The target is a DUF1877 family protein from Actinomycetes: MSLIVQAFVVEEDGTERDLDPPKPGGDLAGFEEWRKTVWGSAAVQALGAYWFPLLASGNPLTVPPHAVPELLEECALLRTHLDAIAPQADQWHTREWYVDALSKRLSNIKAVAEQALHAGGGVYFW

The starting design was a 63-residue minibinder: PSPEAVREQLEKMAREAAQDVERLVRRHVRLGASPETFARELRRFMGLQRLQFVEFFAGARPA

This is the structural model for those sequences.
Amino acid sequence: MSLIVQAFVVEEDGTERDLDPPKPGGDLAGFEEWRKTVWGSAAVQALGAYWFPLLASGNPLTVPPHAVPELLEECALLRTHLDAIAPQADQWHTREWYVDALSKRLSNIKAVAEQALHAGGGVYFW
Amino acid sequence: PSPEAVREQLEKMAREAAQDVERLVRRHVRLGASPETFARELRRFMGLQRLQFVEFFAGARPA
């Protein structure tokens, strides 16, 4: 299961409309196991992140429009600690591969959150 | 990775993709999406799954 991130806006009638990603593949937010091993890891929690650790439950997560700046602050925080939170090397990939893959997903989440901020909308993970 | 490990990884990712389709359906039902909107979002989702599958295995360590 892939973790997916999208921006949405609330229409005048109260319904939500999903926005297209900023670029092809820009809605990829990680591998399924990363919900617990990266975003919900002890390291991320120890950094003081609030929104990212909520992904560990596997439930859909909505970041309301007013909290999007908080999500962006967490993106900036995690960016400076990629080596501390990236998965270890395993039979599939080197650590360097995982650091690069994590960097790409964090950039996707940041870009979607920026899209939401500029549209006055929120961010949805599923 | 052994051939058995590769098969197990593909099966795992396939199960995870099926769970994602279920989440996609629930969201579009909740939003009242038209059949055309659902078909477009399903096509885009399947493209994302293909991209992530290819990325994972193309960079994998040799057997």

The site ran from a sheet carrying target I4, Y124 and W126, bordered by acidic E16, D18 and D20, past the target's N-terminus to a patch formed by its F31, W92, H93 and R105. The binder lay across it with two helices. All structures here were computed, and every effect on binding is a judgment from the modelled interface, not a measurement. Each round edited the template, meaning the best design up to that point.

### Round 1: F56K

Binder F56, on helix 2, sat against target F31, W92 and H93. Lysine here was predicted to weaken binding greatly. K56 kept F31, W92 and a backbone hydrogen bond to H93, and added a salt bridge to target E33, but that apparently could not make up for losing a ring among aromatic neighbors.

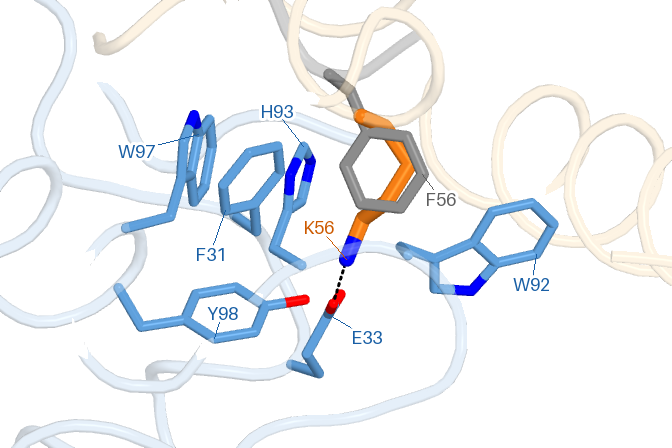
F56K near target F31, E33, W92 and H93, with the old side chain gray, the new one orange and target residues blue. In every panel, a dashed line is a polar contact in that particular model; the discussion ignores those that don't recur across predictions.

### Round 2: F56Q

The same ring, nestled against target F31, W92 and H93, became glutamine. This variant was predicted to bind far more weakly. Q56 retained only the backbone hydrogen bond to H93. Since a neutral side chain also fared badly, lysine's charge was probably not the whole problem.

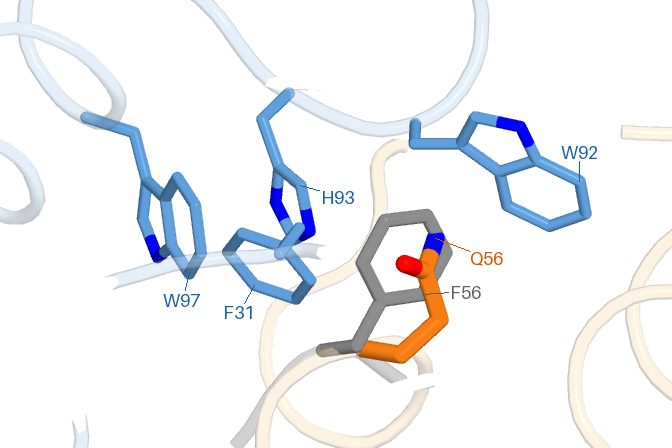
F56Q with target F31, W92, H93 and W97.

### Round 3: L24V and R27E

On helix 1, binder L24 touched target W126, while R27 formed salt bridges with target E16 and D18 and leaned on Y124. Together the edits were predicted to destabilize the complex. V24 still reached W126, but E27 had no lasting partner, and binder R30 lost its bridge to target E16. Placing an acid beside acids was the likelier cause, although neither edit was tested alone.

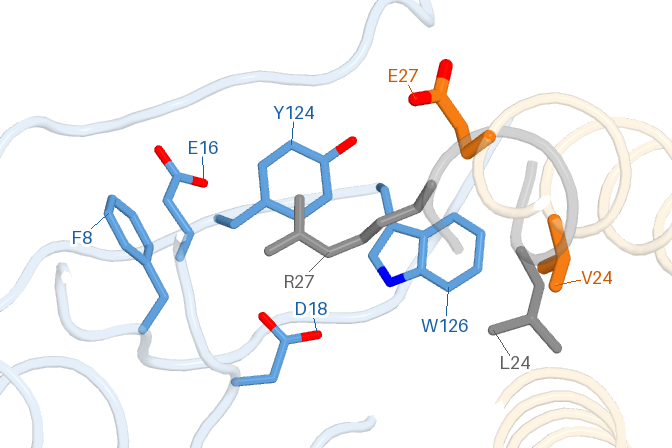
R27E and L24V with target E16, D18, Y124 and W126.

### Round 4: F53V

Binder F53, on helix 2, made no consistent contact with the target. Valine was predicted to strengthen binding, and F53V entered the template. V53 only grazed target M1. Elsewhere, binder A5 met target W92, and binder E41 no longer sat close to target D20. The smaller side chain may have let the helices settle better, but its own contacts explained little.

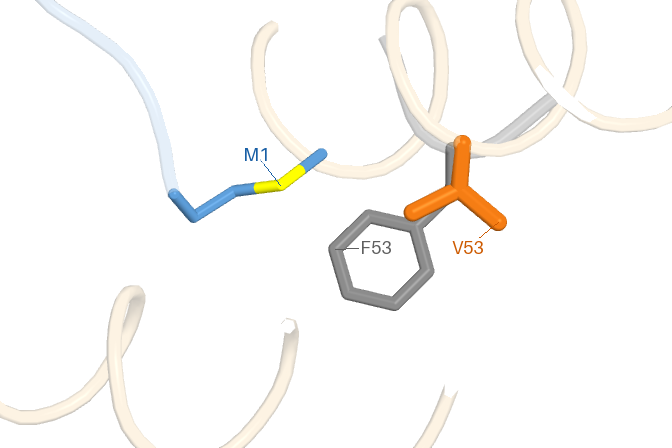
F53V beside target M1.

### Round 5: F56L

Leucine replaced the binder ring that lay against target F31, W92 and H93. The prediction was weaker binding. L56 kept F31, W92 and the backbone hydrogen bond but stopped packing against H93, and binder R61 lost target T94. Hydrophobic character alone seemed insufficient where a broad, flat ring had fitted.

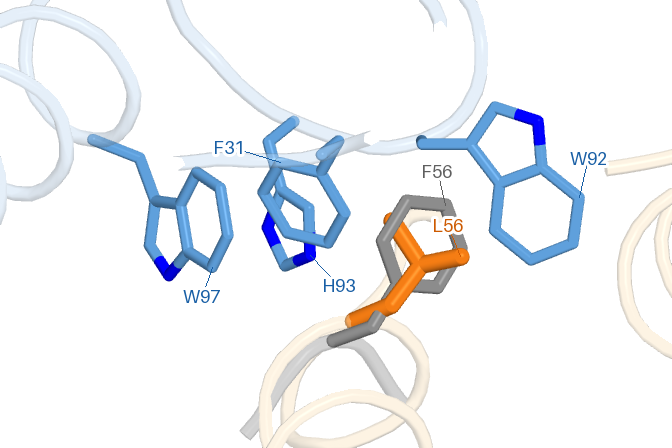
F56L among target F31, W92, H93 and W97.

### Round 6: A17S

Binder A17, on helix 1, brushed target M1. Serine left predicted binding essentially unchanged and was not kept. It brushed M1 just as lightly, while a hydrogen bond to the M1 backbone passed from binder E16 to binder D20. Either small residue appeared to fit.

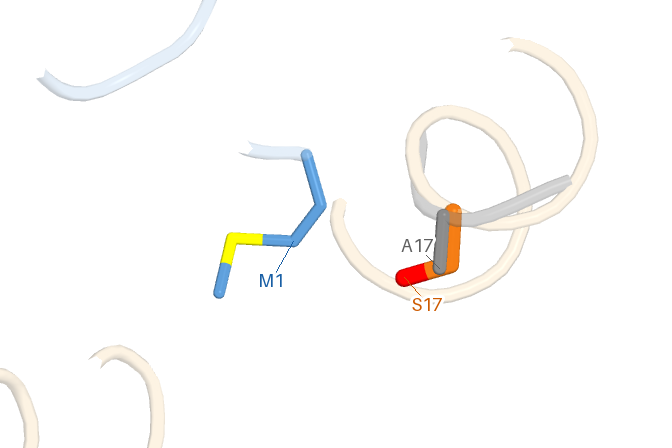
A17S next to target M1.

### Round 7: L51A

In the template, binder L51 on helix 2 made only glancing contact with target G25. Trimming it to alanine was predicted neither to stabilize nor to destabilize the complex, so leucine stayed. A51 had no persistent contact, suggesting that this position contributed little.

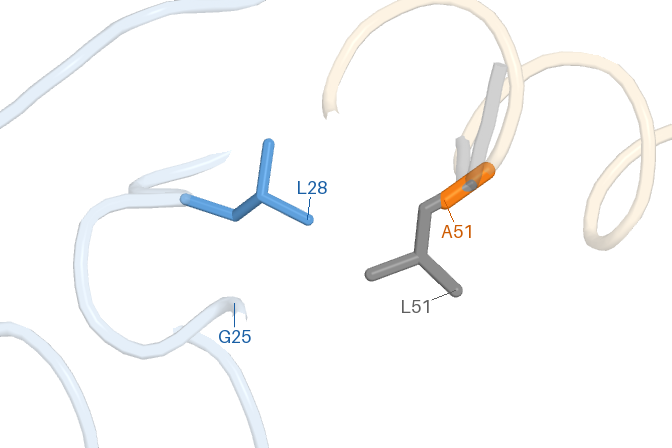
L51A with target G25 and L28.

### Round 8: R27W and Q49S

Binder R27 paired with target E16 and D18 and rested on Y124, while binder Q49 lay against target M1. The double variant was predicted to bind more weakly. W27 packed against target P60 and Y124, but the salt bridges vanished, including that of binder R30, and S49 scarcely reached M1. Lost charge pairing would fit both this result and round 3, though Q49S may have shared the blame.

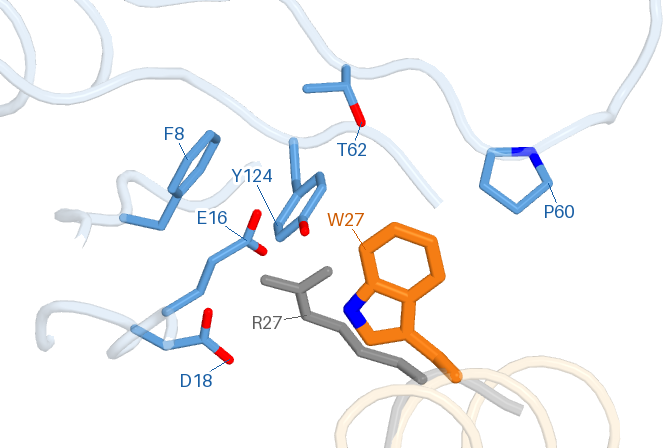
R27W with target E16, D18, P60 and Y124.

### Round 9: L24F and F45Y

Binder L24 and F45 met target W126 from helices 1 and 2, respectively. Enlarging both made no appreciable difference to predicted binding, and neither edit was retained. F24 and Y45 still touched W126, so the extra bulk seemed tolerated, unless opposing effects cancelled.

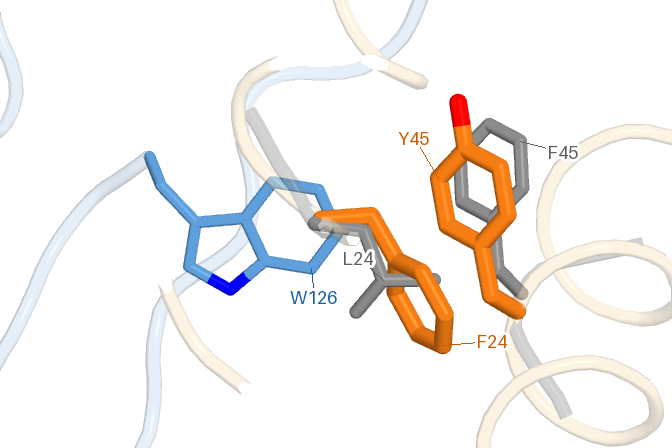
F45Y and L24F beside target W126.

### Round 10: Q49Y

Binder Q49, on helix 2, rested against target M1. With tyrosine, the complex was predicted to be about as stable, and the template stood. Y49 kept the M1 contact while binder M13 lost its own, so the ring apparently offered no net gain.

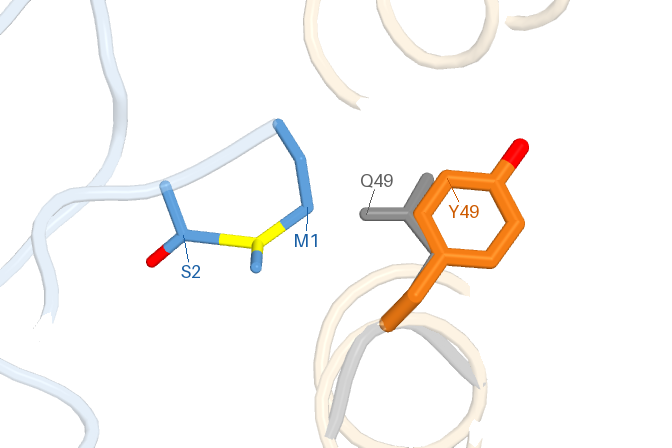
Q49Y with target M1 and S2.

### Round 11: E16D and Q52D

Binder E16 touched target M1 and E32. Binder Q52 hydrogen-bonded to target S2 and R105 and packed against M1 and F31. Both also bonded to the M1 backbone. Shortening them to aspartate was predicted to weaken binding. D52 kept S2 and formed a salt bridge with R105, but neither aspartate bonded to the M1 backbone. Lost reach was a plausible cause, though this round could not apportion it.

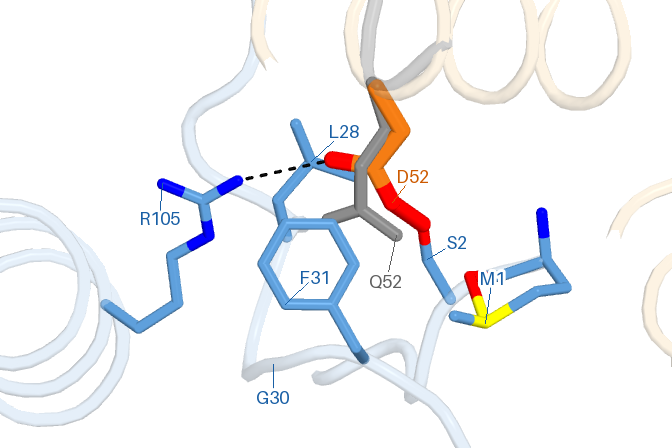
Q52D with target M1, S2, L28, F31 and R105.

### Round 12: F45L

Binder F45 lay against target W126 on the sheet. The leucine variant was predicted to bind more tightly and became the template. L45 kept W126, and binder D20 gained contacts with target M1 and S2. Binder E16 gave up its bond to M1, and binder R30 and L31 lost target E16. A more compact side chain perhaps seated the binder better around the target's N-terminus.

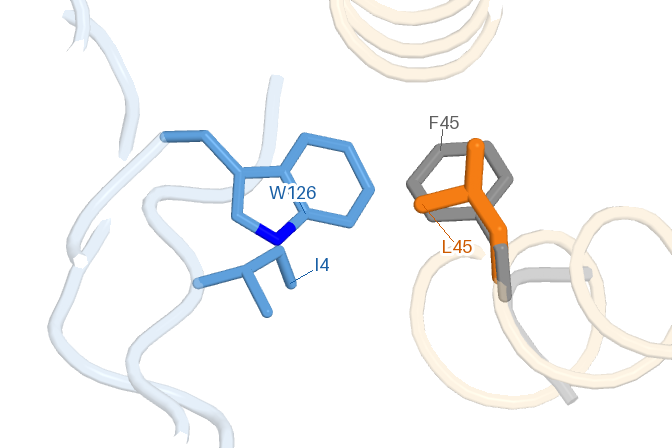
F45L with target I4 and W126.

### Round 13: M46Q

Binder M46, on helix 2, had no regular partner on the target. Predicted binding stayed level with glutamine, which was not adopted. Q46 found no partner either, consistent with a position outside the interface.

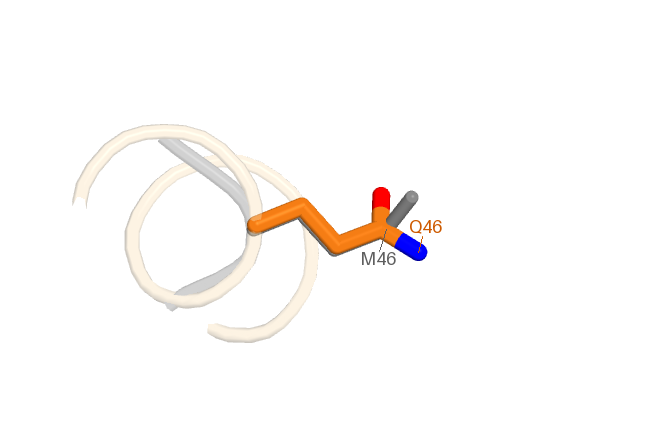
M46Q, with no target residue near enough to be drawn.

### Round 14: P1V and D20V

Binder P1, at the chain's tip, touched target W92, and binder D20 on helix 1 hydrogen-bonded to the backbone of target M1 and S2. The paired edits were predicted to destabilize the complex severely. V1 still touched W92, whereas V20 merely rested on M1. Valine's side chain cannot accept hydrogen bonds, which made D20V the main suspect, although it was never isolated.

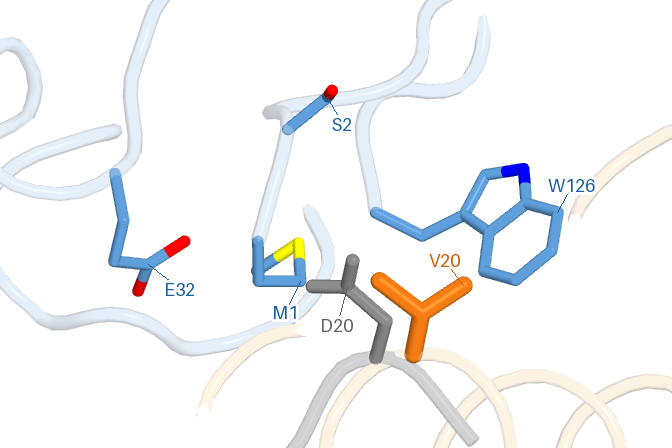
D20V with target M1, S2, E32 and W126.

### Round 15: E55L

Binder E55, on helix 2, formed a salt bridge with target R105. Much weaker binding was predicted for leucine. L55 only skimmed target L28, W97 and R105, and binder D20 and Q52 lost their bonds to the target M1 backbone. The salt bridge probably helped hold the neighboring polar network in place.

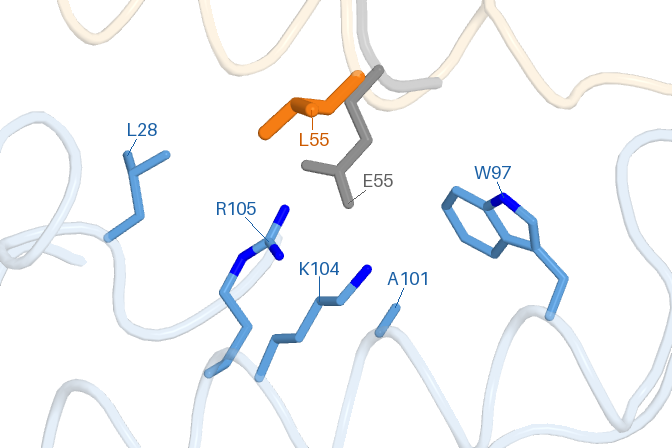
E55L with target L28, W97 and R105.

### Round 16: Q52D

Binder Q52 now hydrogen-bonded to target S2, R105 and the backbones of M1 and G30, and lay against L28 and F31. Aspartate alone was predicted to weaken binding. D52 kept S2, touched M1 and paired with R105, but lost the backbone bonds and the packing against L28 and F31. As in round 11, added charge seemed a poor substitute for glutamine's length and hydrogen-donating amide.

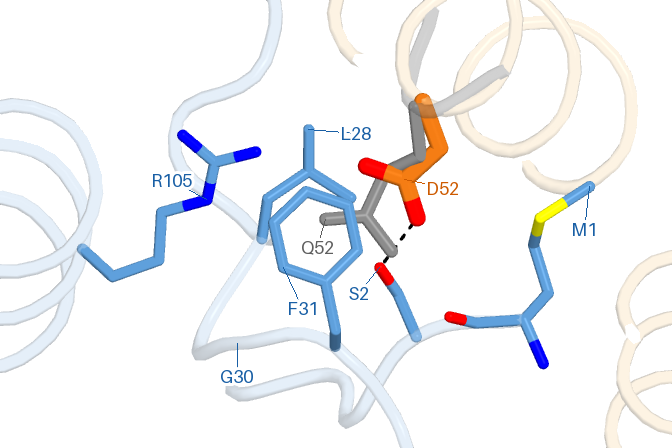
Q52D among target M1, S2, L28, G30, F31 and R105.

### Round 17: H28Q and E41K

Binder H28, on helix 1, had no sustained target contact, and E41, on helix 2, just reached target Q6. The pair was predicted to stabilize the complex, and both edits were kept. K41 formed a salt bridge with target D20, Q28 grazed target D18, and binder R27 and L31 regained target E16. A positive charge likely suited this acidic edge, but the two edits' contributions were not separated.

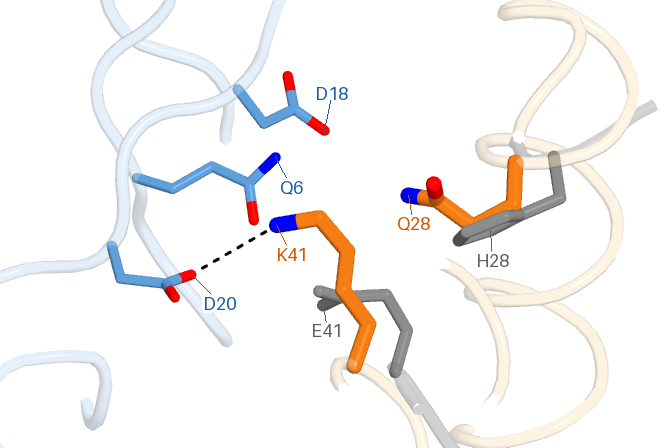
E41K and H28Q with target Q6, D18 and D20.

### The resulting design

The best design carried H28Q, E41K, F45L and F53V. Its interface was modelled with confidence, and it was predicted to bind far more tightly than the start.

Its sequence was: PSPEAVREQLEKMAREAAQDVERLVRRQVRLGASPETFARKLRRLMGLQRLQVVEFFAGARPA

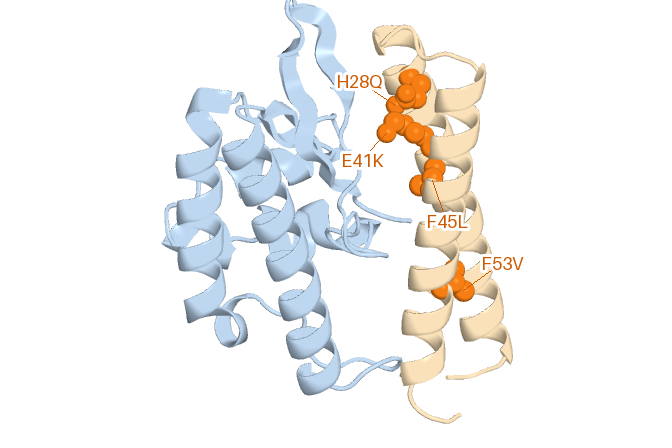
The whole final complex, with the target pale blue, the binder pale orange and side chains that differ from the start as orange spheres.

The predictions favored a helix 2 with phenylalanine at 56 against target F31, W92 and H93, glutamate at 55 for target R105, and glutamine at 52 to reach the target backbone. They also preferred leucine at binder 45, against target I4 and W126, and valine at binder 53 over phenylalanine at either position.

On the less direct evidence of paired edits, they favored aspartate at binder 20 for the target's N-terminal backbone, and positive side chains at binder 27 and 41 facing target E16, D18 and D20. Binder positions 17, 46, 49 and 51 tolerated the single edits tried. The changes to avoid were removing the ring at binder 56, shortening Q52 to aspartate, and trading the binder's charged anchors at 20, 27 and 55 for hydrophobic residues or, at 27, an acid.